# A nanobody against a STAS domain

A valine on a strand near the target's N-terminus is the landmark of this site, with side chains from the nanobody's CDR1 and CDR2 gathered around it. The target is a STAS domain-containing protein, possibly represented here by a single domain.

Target sequence: MTAAVVLAPVLDLRAAEPLKGELLAARGQALTLDGSAVERLGGLCLQLLLSAIRTWRADGQVLTFVNASEALTTQWSAFGASPSDLSAQDAPQ

Starting nanobody: QVQLQESGGGLVQAGGSLRLSCAASGSVIADNPVTWYRQAPGKQREWVATMSSSGTTYYASSVEGRFTLSRDNAKNTVYLQMNSLKPEDTAVYYCNLVADARGYWGQGTQVTVSS

Co-folded model of the target and the binder:
């Protein structure tokens, strides 16, 4: 069974607690993170997402990003995080 | 395997309304995110709106206030109500459903808004 969480458009300090809650609620199963709506990515939410990637790996479960927006991809890279973390199924051309 | 079918597109005058439907072949709408994208000729595909499995909705700034997502879980369908349409909304509209880390796409429905 795979949980699915849609990331909020503004992933700033105020979004961190709700995001953490959604990630914890999904722990224990495979997780898909839908990045289609993301417009802004803050450092705290980046840290939460990077922590989630490590946590799912340690749990032996798959975490996958899908539909990453251009804003998400660009800002992820601007923080110096690996673009390969966001590898996902893209929209058809 | 999930199959999606968009419908409800057509020709409409500026200021008019259309309701698009995205019907899925299984009972998947209630449990999975659904996203609408659009693509105008010669442009990249553009995100329009997303509904989460919990029913939370998000909209691109270009459509916020004019477009509304809703769903009917019994009919396994997501709707995009498009009001106050502008010529700039002219595009093929696609729905996308994500289940088990896979994206499923419909064939698209044409929306044409004349001035």

All structures here are computed, and each effect on binding is a judgment drawn from the modelled interface, not a measurement. Residues are numbered sequentially along each chain, without an antibody scheme.

The valine is target Val6, and binder Pro33, Thr50, Ser52 and Tyr58 all rest against it. Binder Trp47 covers Ser36 and Ala37 in a target loop, while CDR3 reaches target Thr2, Thr32, Thr64, Val66 and Asn67. Each mutant is made from, and compared with, the best binder so far, called the incumbent.

## 1. p.Ser52Asn and p.Arg102Phe

Following p.Ser52Asn and p.Arg102Phe, the target is predicted to be bound far worse than by the starting design. In CDR2, Asn52 keeps serine's contact with target Val6 and adds a hydrogen bond to its backbone. In CDR3, Phe102 meets target Gln89 and Pro92, where arginine had no steady partner.

Elsewhere, the hydrogen bond to target Ser36 passes from binder Thr50 to Tyr37, and binder Tyr58 leaves target Val6 and Ala37. This rearrangement may outweigh the gains. Neither change is kept.

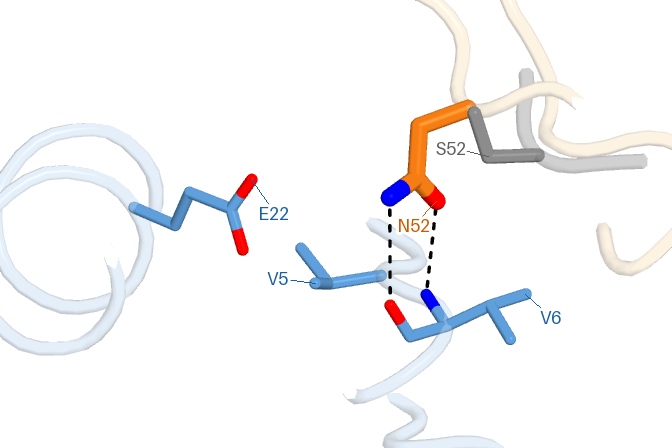
The p.Ser52Asn site, with the old side chain in gray, the new in orange, and target Val5, Val6 and Glu22 in blue. Dashes in these pictures mark polar contacts in a single prediction; the text goes by what most predictions agree on, which may be fewer bonds.

## 2. p.Arg102Tyr

The complex bearing p.Arg102Tyr is predicted to be tighter than the incumbent's. Tyrosine replaces the unengaged CDR3 arginine but only grazes target Val66, too little to explain the gain. A neutral ring may suit this surface better than a flexible cation. This mutant becomes the incumbent.

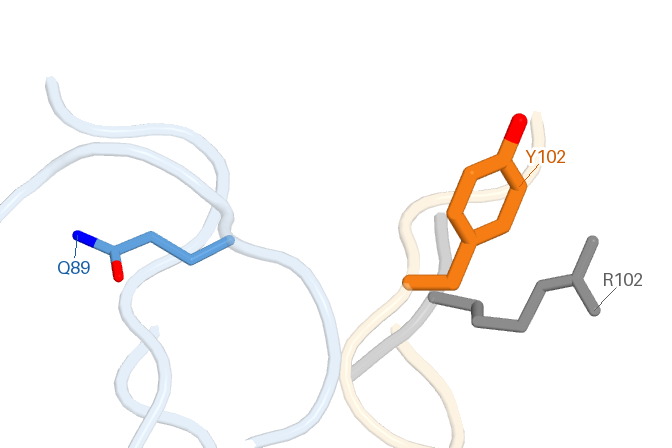
The p.Arg102Tyr site with target Gln89.

## 3. p.Asp100Ser and p.Ala101Trp

With p.Asp100Ser and p.Ala101Trp in place, predicted binding falls steeply. In the incumbent's CDR3, Asp100 brushes target Thr2 and Thr32, while Ala101 lies against target Thr64 and hydrogen-bonds to Thr32 through its backbone. The mutant cannot be placed reliably. An indole may be too large for the alanine's space, though the changes are not separated. Both are dropped.

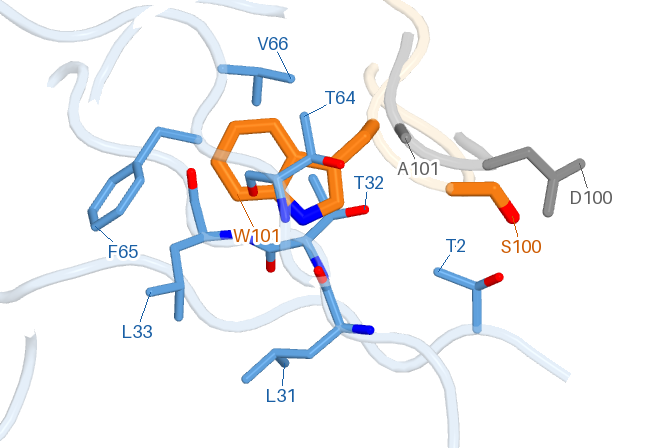
The changes p.Ala101Trp and p.Asp100Ser, laid onto the earlier pose beside target Thr2, Thr32, Thr64 and Val66.

## 4. p.Tyr58Phe

The binder with p.Tyr58Phe is expected to bind less avidly than the incumbent. Either CDR2 ring lies against target Val6, Ala8, Pro9 and Ala37, and binder Asp100 even gains a hydrogen bond to target Thr2. The contacts do not explain the loss, but the hydroxyl, the only group removed, appears to matter. Tyrosine stays.

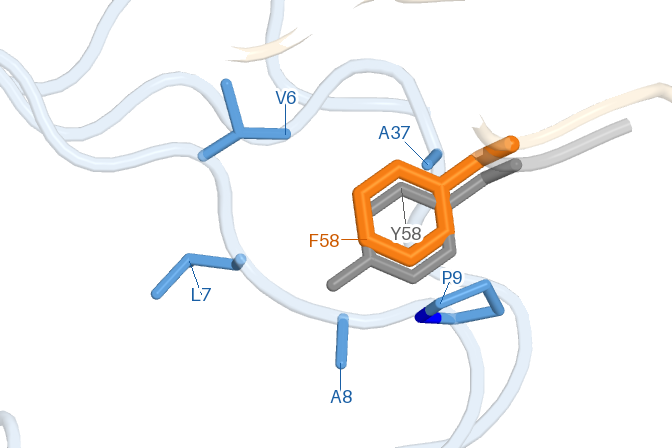
The p.Tyr58Phe site with target Val6, Ala8, Pro9 and Ala37.

## 5. p.Thr50Leu and p.Tyr58Val

Following p.Thr50Leu and p.Tyr58Val, the target is predicted to be held far more weakly. The incumbent's Thr50, in CDR2, touches target Val6 and hydrogen-bonds to target Ser36. Leucine cannot make that bond, and valine probably cannot span the surface that Tyr58 covers. No dependable pose emerges, and the incumbent stands.

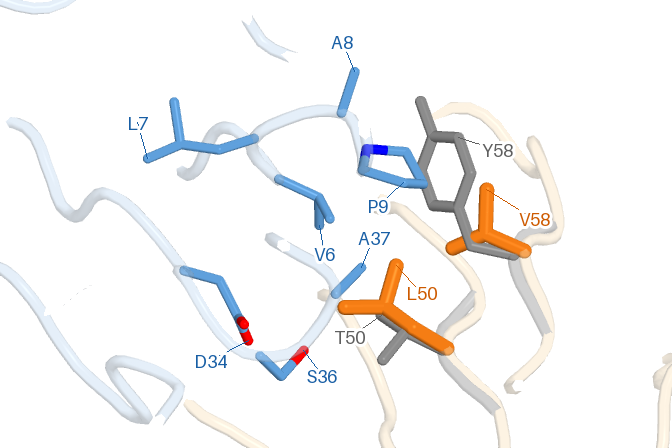
The changes p.Tyr58Val and p.Thr50Leu, laid onto the earlier pose near target Val6, Pro9, Ser36 and Ala37.

## 6. p.Tyr58Arg and p.Val98Tyr

The complex bearing p.Tyr58Arg and p.Val98Tyr is computed to be much looser. Arginine would bring charge to the nonpolar patch under Tyr58, and tyrosine would add bulk where Val98, in CDR3, meets target Val66. Either could be responsible, since the mutant's orientation is uncertain. Both are discarded.

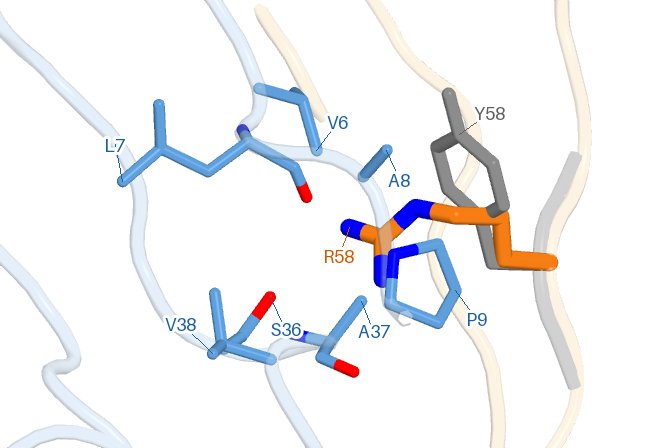
The change p.Tyr58Arg, laid onto the earlier pose near target Val6, Ala8, Pro9 and Ala37.

## 7. p.Pro33Lys and p.Tyr58Lys

With p.Pro33Lys and p.Tyr58Lys in place, modelled binding drops sharply. The incumbent's Pro33, in CDR1, sits against target Ala4 and Val6, so both changes replace a ring on nonpolar surface with a long, charged chain. Burying those charges is plausibly costly, although no trustworthy complex is available to show it. Neither is retained.

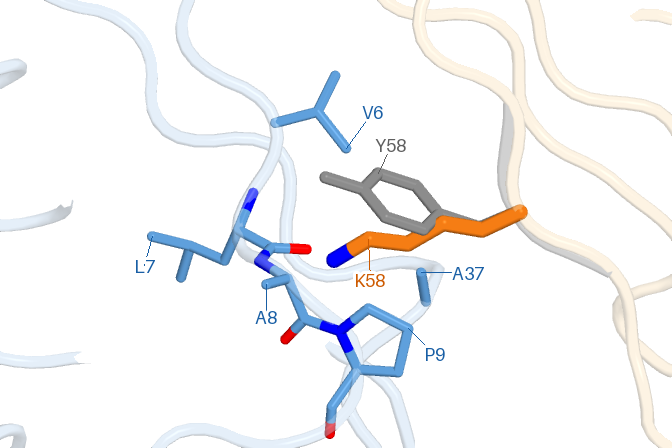
The change p.Tyr58Lys, laid onto the earlier pose beside target Val6, Ala8, Pro9 and Ala37.

## 8. p.Ala101Asn

The binder with p.Ala101Asn is expected to bind less avidly. Asn101 preserves alanine's backbone hydrogen bond to target Thr32 and its contact with target Thr64. It also adds a side-chain bond to Thr32, which binder Val98 now touches too. An amide gives up water on entering an interface, and the new bond may not repay that cost. Alanine stays.

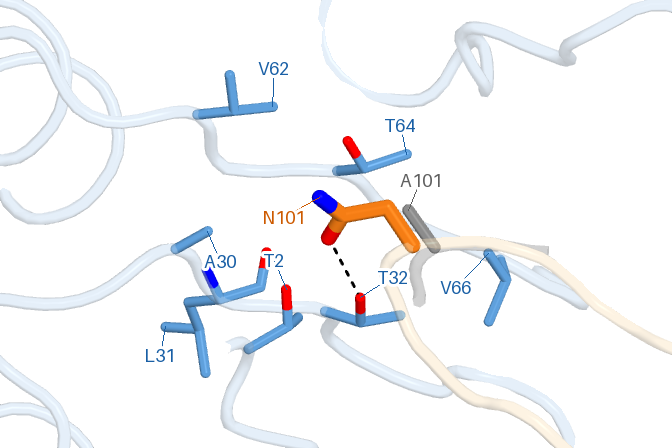
The p.Ala101Asn site with target Thr2, Thr32, Thr64 and Val66.

## 9. p.Ser52Lys

Following p.Ser52Lys, the target is predicted to be bound far worse. The small serine fits against target Val6, and this change alone leaves the binder without a credible placement. Lysine's length, its charge or both probably suit the valine's surroundings poorly. The incumbent is unchanged.

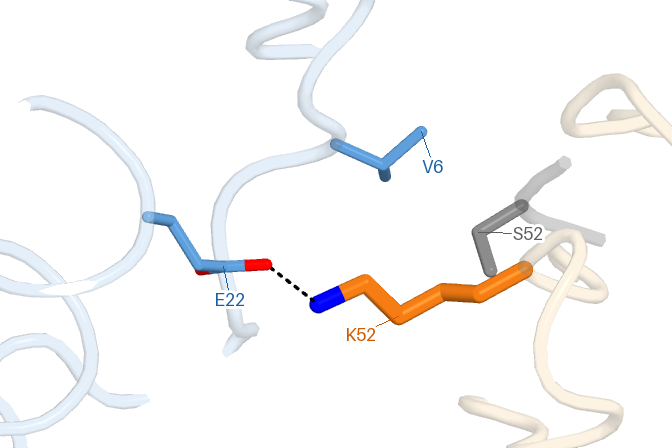
The p.Ser52Lys site with target Val6 and Glu22.

## 10. p.Pro33Met and p.Val98Thr

The complex bearing p.Pro33Met and p.Val98Thr is predicted to be far looser. Methionine gives up proline's compact rigidity beside target Ala4 and Val6, while threonine swaps a methyl for a hydroxyl beside target Val66. Both could weaken nonpolar packing, but the mutant's geometry is unresolved. Neither goes forward.

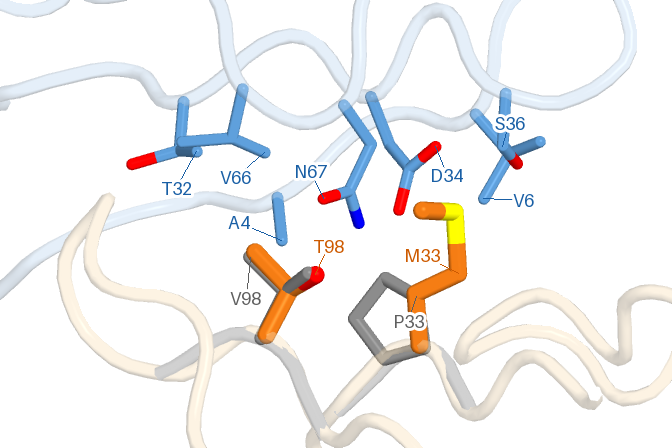
The changes p.Pro33Met and p.Val98Thr, laid onto the earlier pose near target Ala4, Val6, Thr32 and Val66.

## 11. p.Tyr58Phe and p.Ala101Gly

With p.Tyr58Phe and p.Ala101Gly in place, predicted binding falls a long way, and no reliable pose remains. Phe58 alone costs less in mutant 4, which suggests that glycine adds to the damage. It removes the methyl group beside target Thr64 and may loosen CDR3. The pair is rejected.

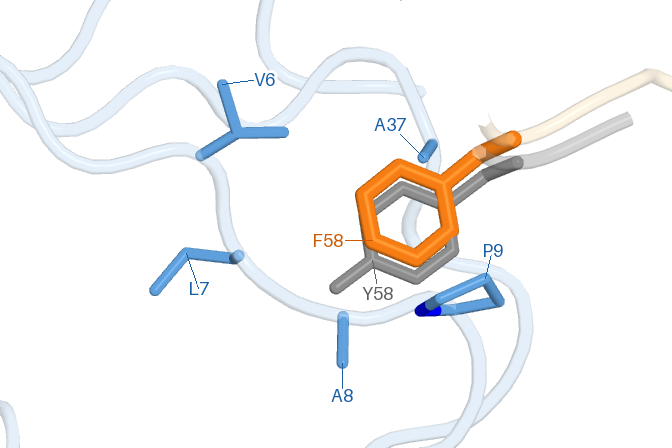
The p.Tyr58Phe site in this mutant, with target Val6, Ala8, Pro9 and Ala37.

## 12. p.Gly55Asp and p.Asp100Gly

The binder with p.Gly55Asp and p.Asp100Gly is expected to bind more avidly. Position 55, in CDR2, has no lasting target contact before or after. Whereas Asp100 only skims target Thr2 and Thr32, Gly100 makes a backbone hydrogen bond to Thr32, and binder Ala101 loses its own. Glycine may let the loop settle more comfortably against the strand, though its share of the gain is unknown. Both changes enter the incumbent.

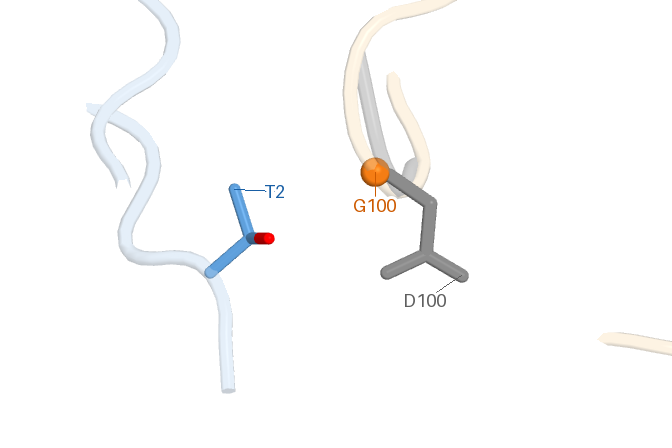
The p.Asp100Gly site with target Thr2.

## 13. p.Pro33Ile and p.Ala101Asn

Following p.Pro33Ile and p.Ala101Asn, the target is predicted to be bound much less well. The binder shifts: Ile33 lacks proline's contacts with target Ala4 and Val6, Asn101 lacks alanine's with target Thr64, and binder Thr35 loses a hydrogen bond to target Ser36. The larger side chains may not fit the original arrangement. Both are set aside.

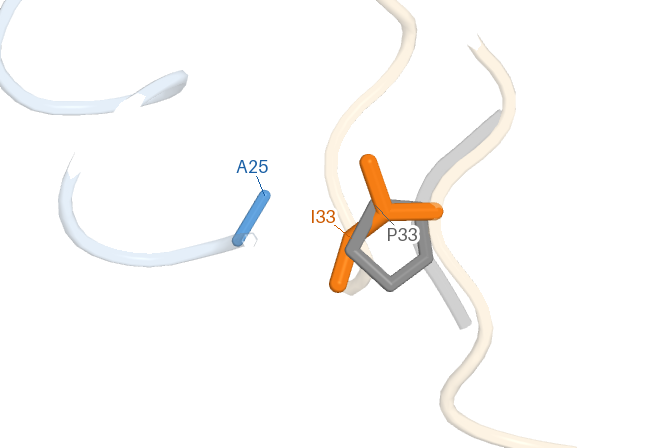
The p.Pro33Ile site with target Ala25, the old binder laid onto the new pose.

## 14. p.Thr56Val and p.Gly103Ala

The complex bearing p.Thr56Val and p.Gly103Ala is computed to be tighter. Neither residue at CDR2 position 56 steadily engages the target. In CDR3, Ala103 keeps glycine's glancing contacts with target Val66 and Ala91 and also grazes target Asn67. Such light contacts explain little, and a steadier loop is only one possibility. Both changes are carried forward.

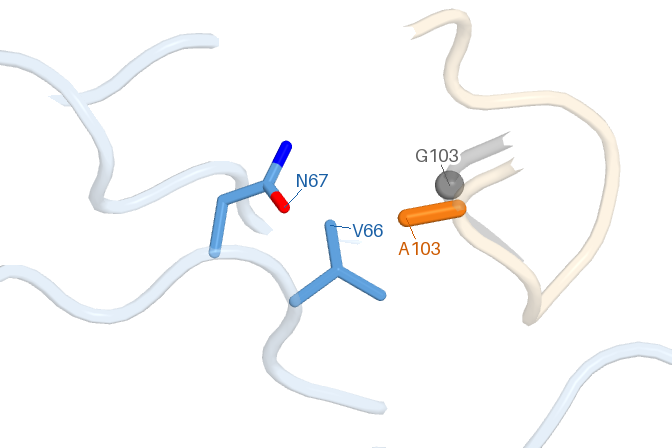
The p.Gly103Ala site with target Val66 and Asn67.

## 15. p.Gly100Ile and p.Tyr104Phe

With p.Gly100Ile and p.Tyr104Phe in place, modelled binding falls heavily. Branched isoleucine may resist the backbone shape that lets Gly100 bond to target Thr32, while phenylalanine removes the hydroxyl from the CDR3 ring lying on target Ala91. The pose is uncertain, and neither change is isolated. The incumbent remains.

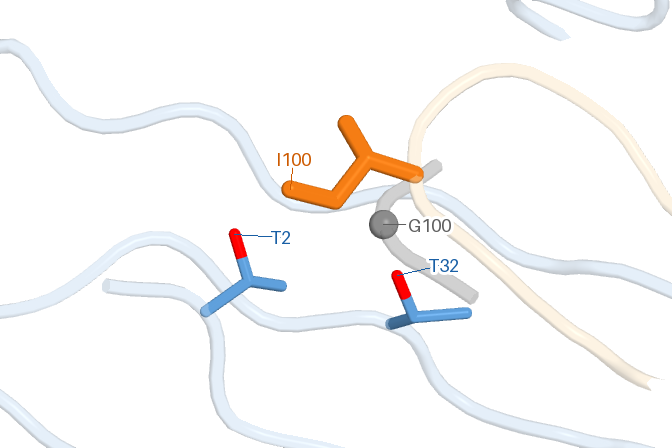
The p.Gly100Ile site with target Thr2 and Thr32.

## 16. p.Tyr58Gln and p.Tyr104Met

The binder with p.Tyr58Gln and p.Tyr104Met is expected to bind far less avidly. Flexible chains replace one ring on target Val6, Ala8, Pro9 and Ala37 and another on target Ala91. Losing those broad faces may be why no convincing complex is found. Both tyrosines stay.

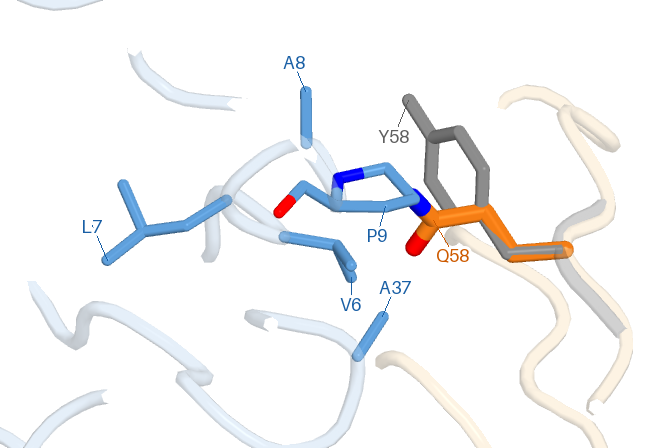
The change p.Tyr58Gln, laid onto the earlier pose near target Val6, Ala8, Pro9 and Ala37.

## 17. p.Thr50Ile and p.Ser53His

Following p.Thr50Ile and p.Ser53His, the target is predicted to be bound far worse. Ile50 touches target Val6 and Ala37 but lacks threonine's hydrogen bond to target Ser36. Also in CDR2, His53 bonds to the backbone of target Ala4, which serine hardly reached. Binder Tyr37 and Val98 gain contacts with target Ser36 and Asp34, respectively, yet binder Tyr58 loses target Ala37. The added contacts seem a poor exchange for those lost, and neither change is kept.

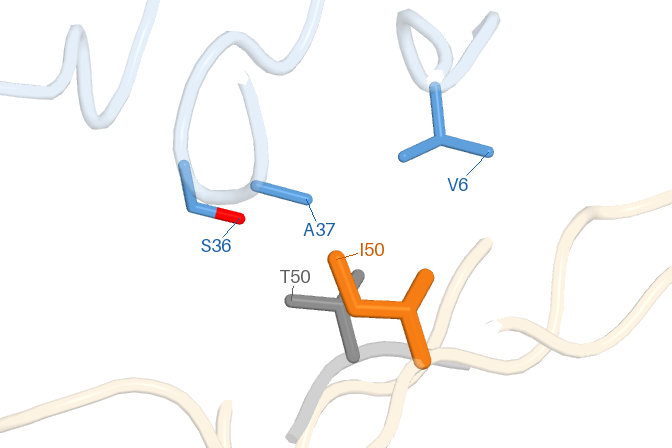
The p.Thr50Ile site with target Val6, Ser36 and Ala37.

## The resulting design

The best design is mutant 14, which carries p.Gly55Asp, p.Thr56Val, p.Asp100Gly, p.Arg102Tyr and p.Gly103Ala. It is predicted to bind far better than the starting nanobody, and its interface is modelled with confidence.

Final sequence: QVQLQESGGGLVQAGGSLRLSCAASGSVIADNPVTWYRQAPGKQREWVATMSSSDVTYYASSVEGRFTLSRDNAKNTVYLQMNSLKPEDTAVYYCNLVAGAYAYWGQGTQVTVSS

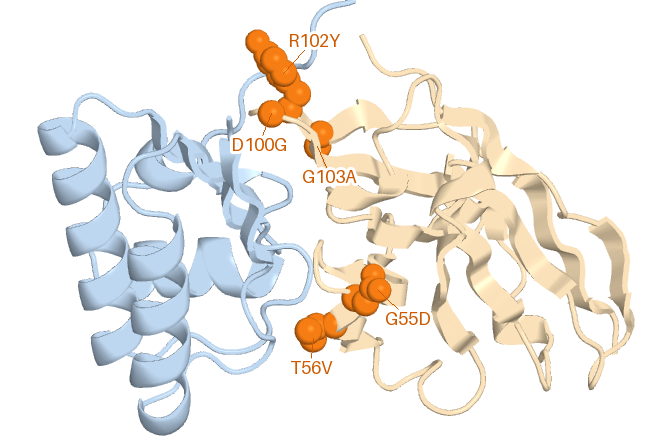
The whole final complex, with the target in pale blue, the binder in pale orange, and side chains that differ from the start as orange spheres.

## What this target wants

The predictions favor preserving the binder's fit around target Val6: a compact Pro33, a small Ser52, a Thr50 that also hydrogen-bonds to target Ser36, and Tyr58 with both ring and hydroxyl. Binder Thr35 and Trp47 at target Ser36, and binder Asn96 at target Asn67, support the interface but are never varied.

In CDR3, they favor nonpolar Val98 against target Thr32 and Val66, followed by small residues: Gly100, bonding to target Thr32, and Ala101, against target Thr64. In the final model, Tyr102 lies along the target's tail from Gln89 to Pro92, joined on that tail by binder Tyr104 and Gln1. Of the retained changes, only Tyr102 is shown to help predicted binding on its own.

The predictions disfavor long or charged side chains around target Val6, added bulk at binder positions 98 and 101, and any tested replacement of binder Tyr58, although much of this evidence comes from paired changes. Extra hydrogen bonds alone are no sign of progress. The computed gains all come from positions that had little or no target contact, with the side chains of the established core left in place.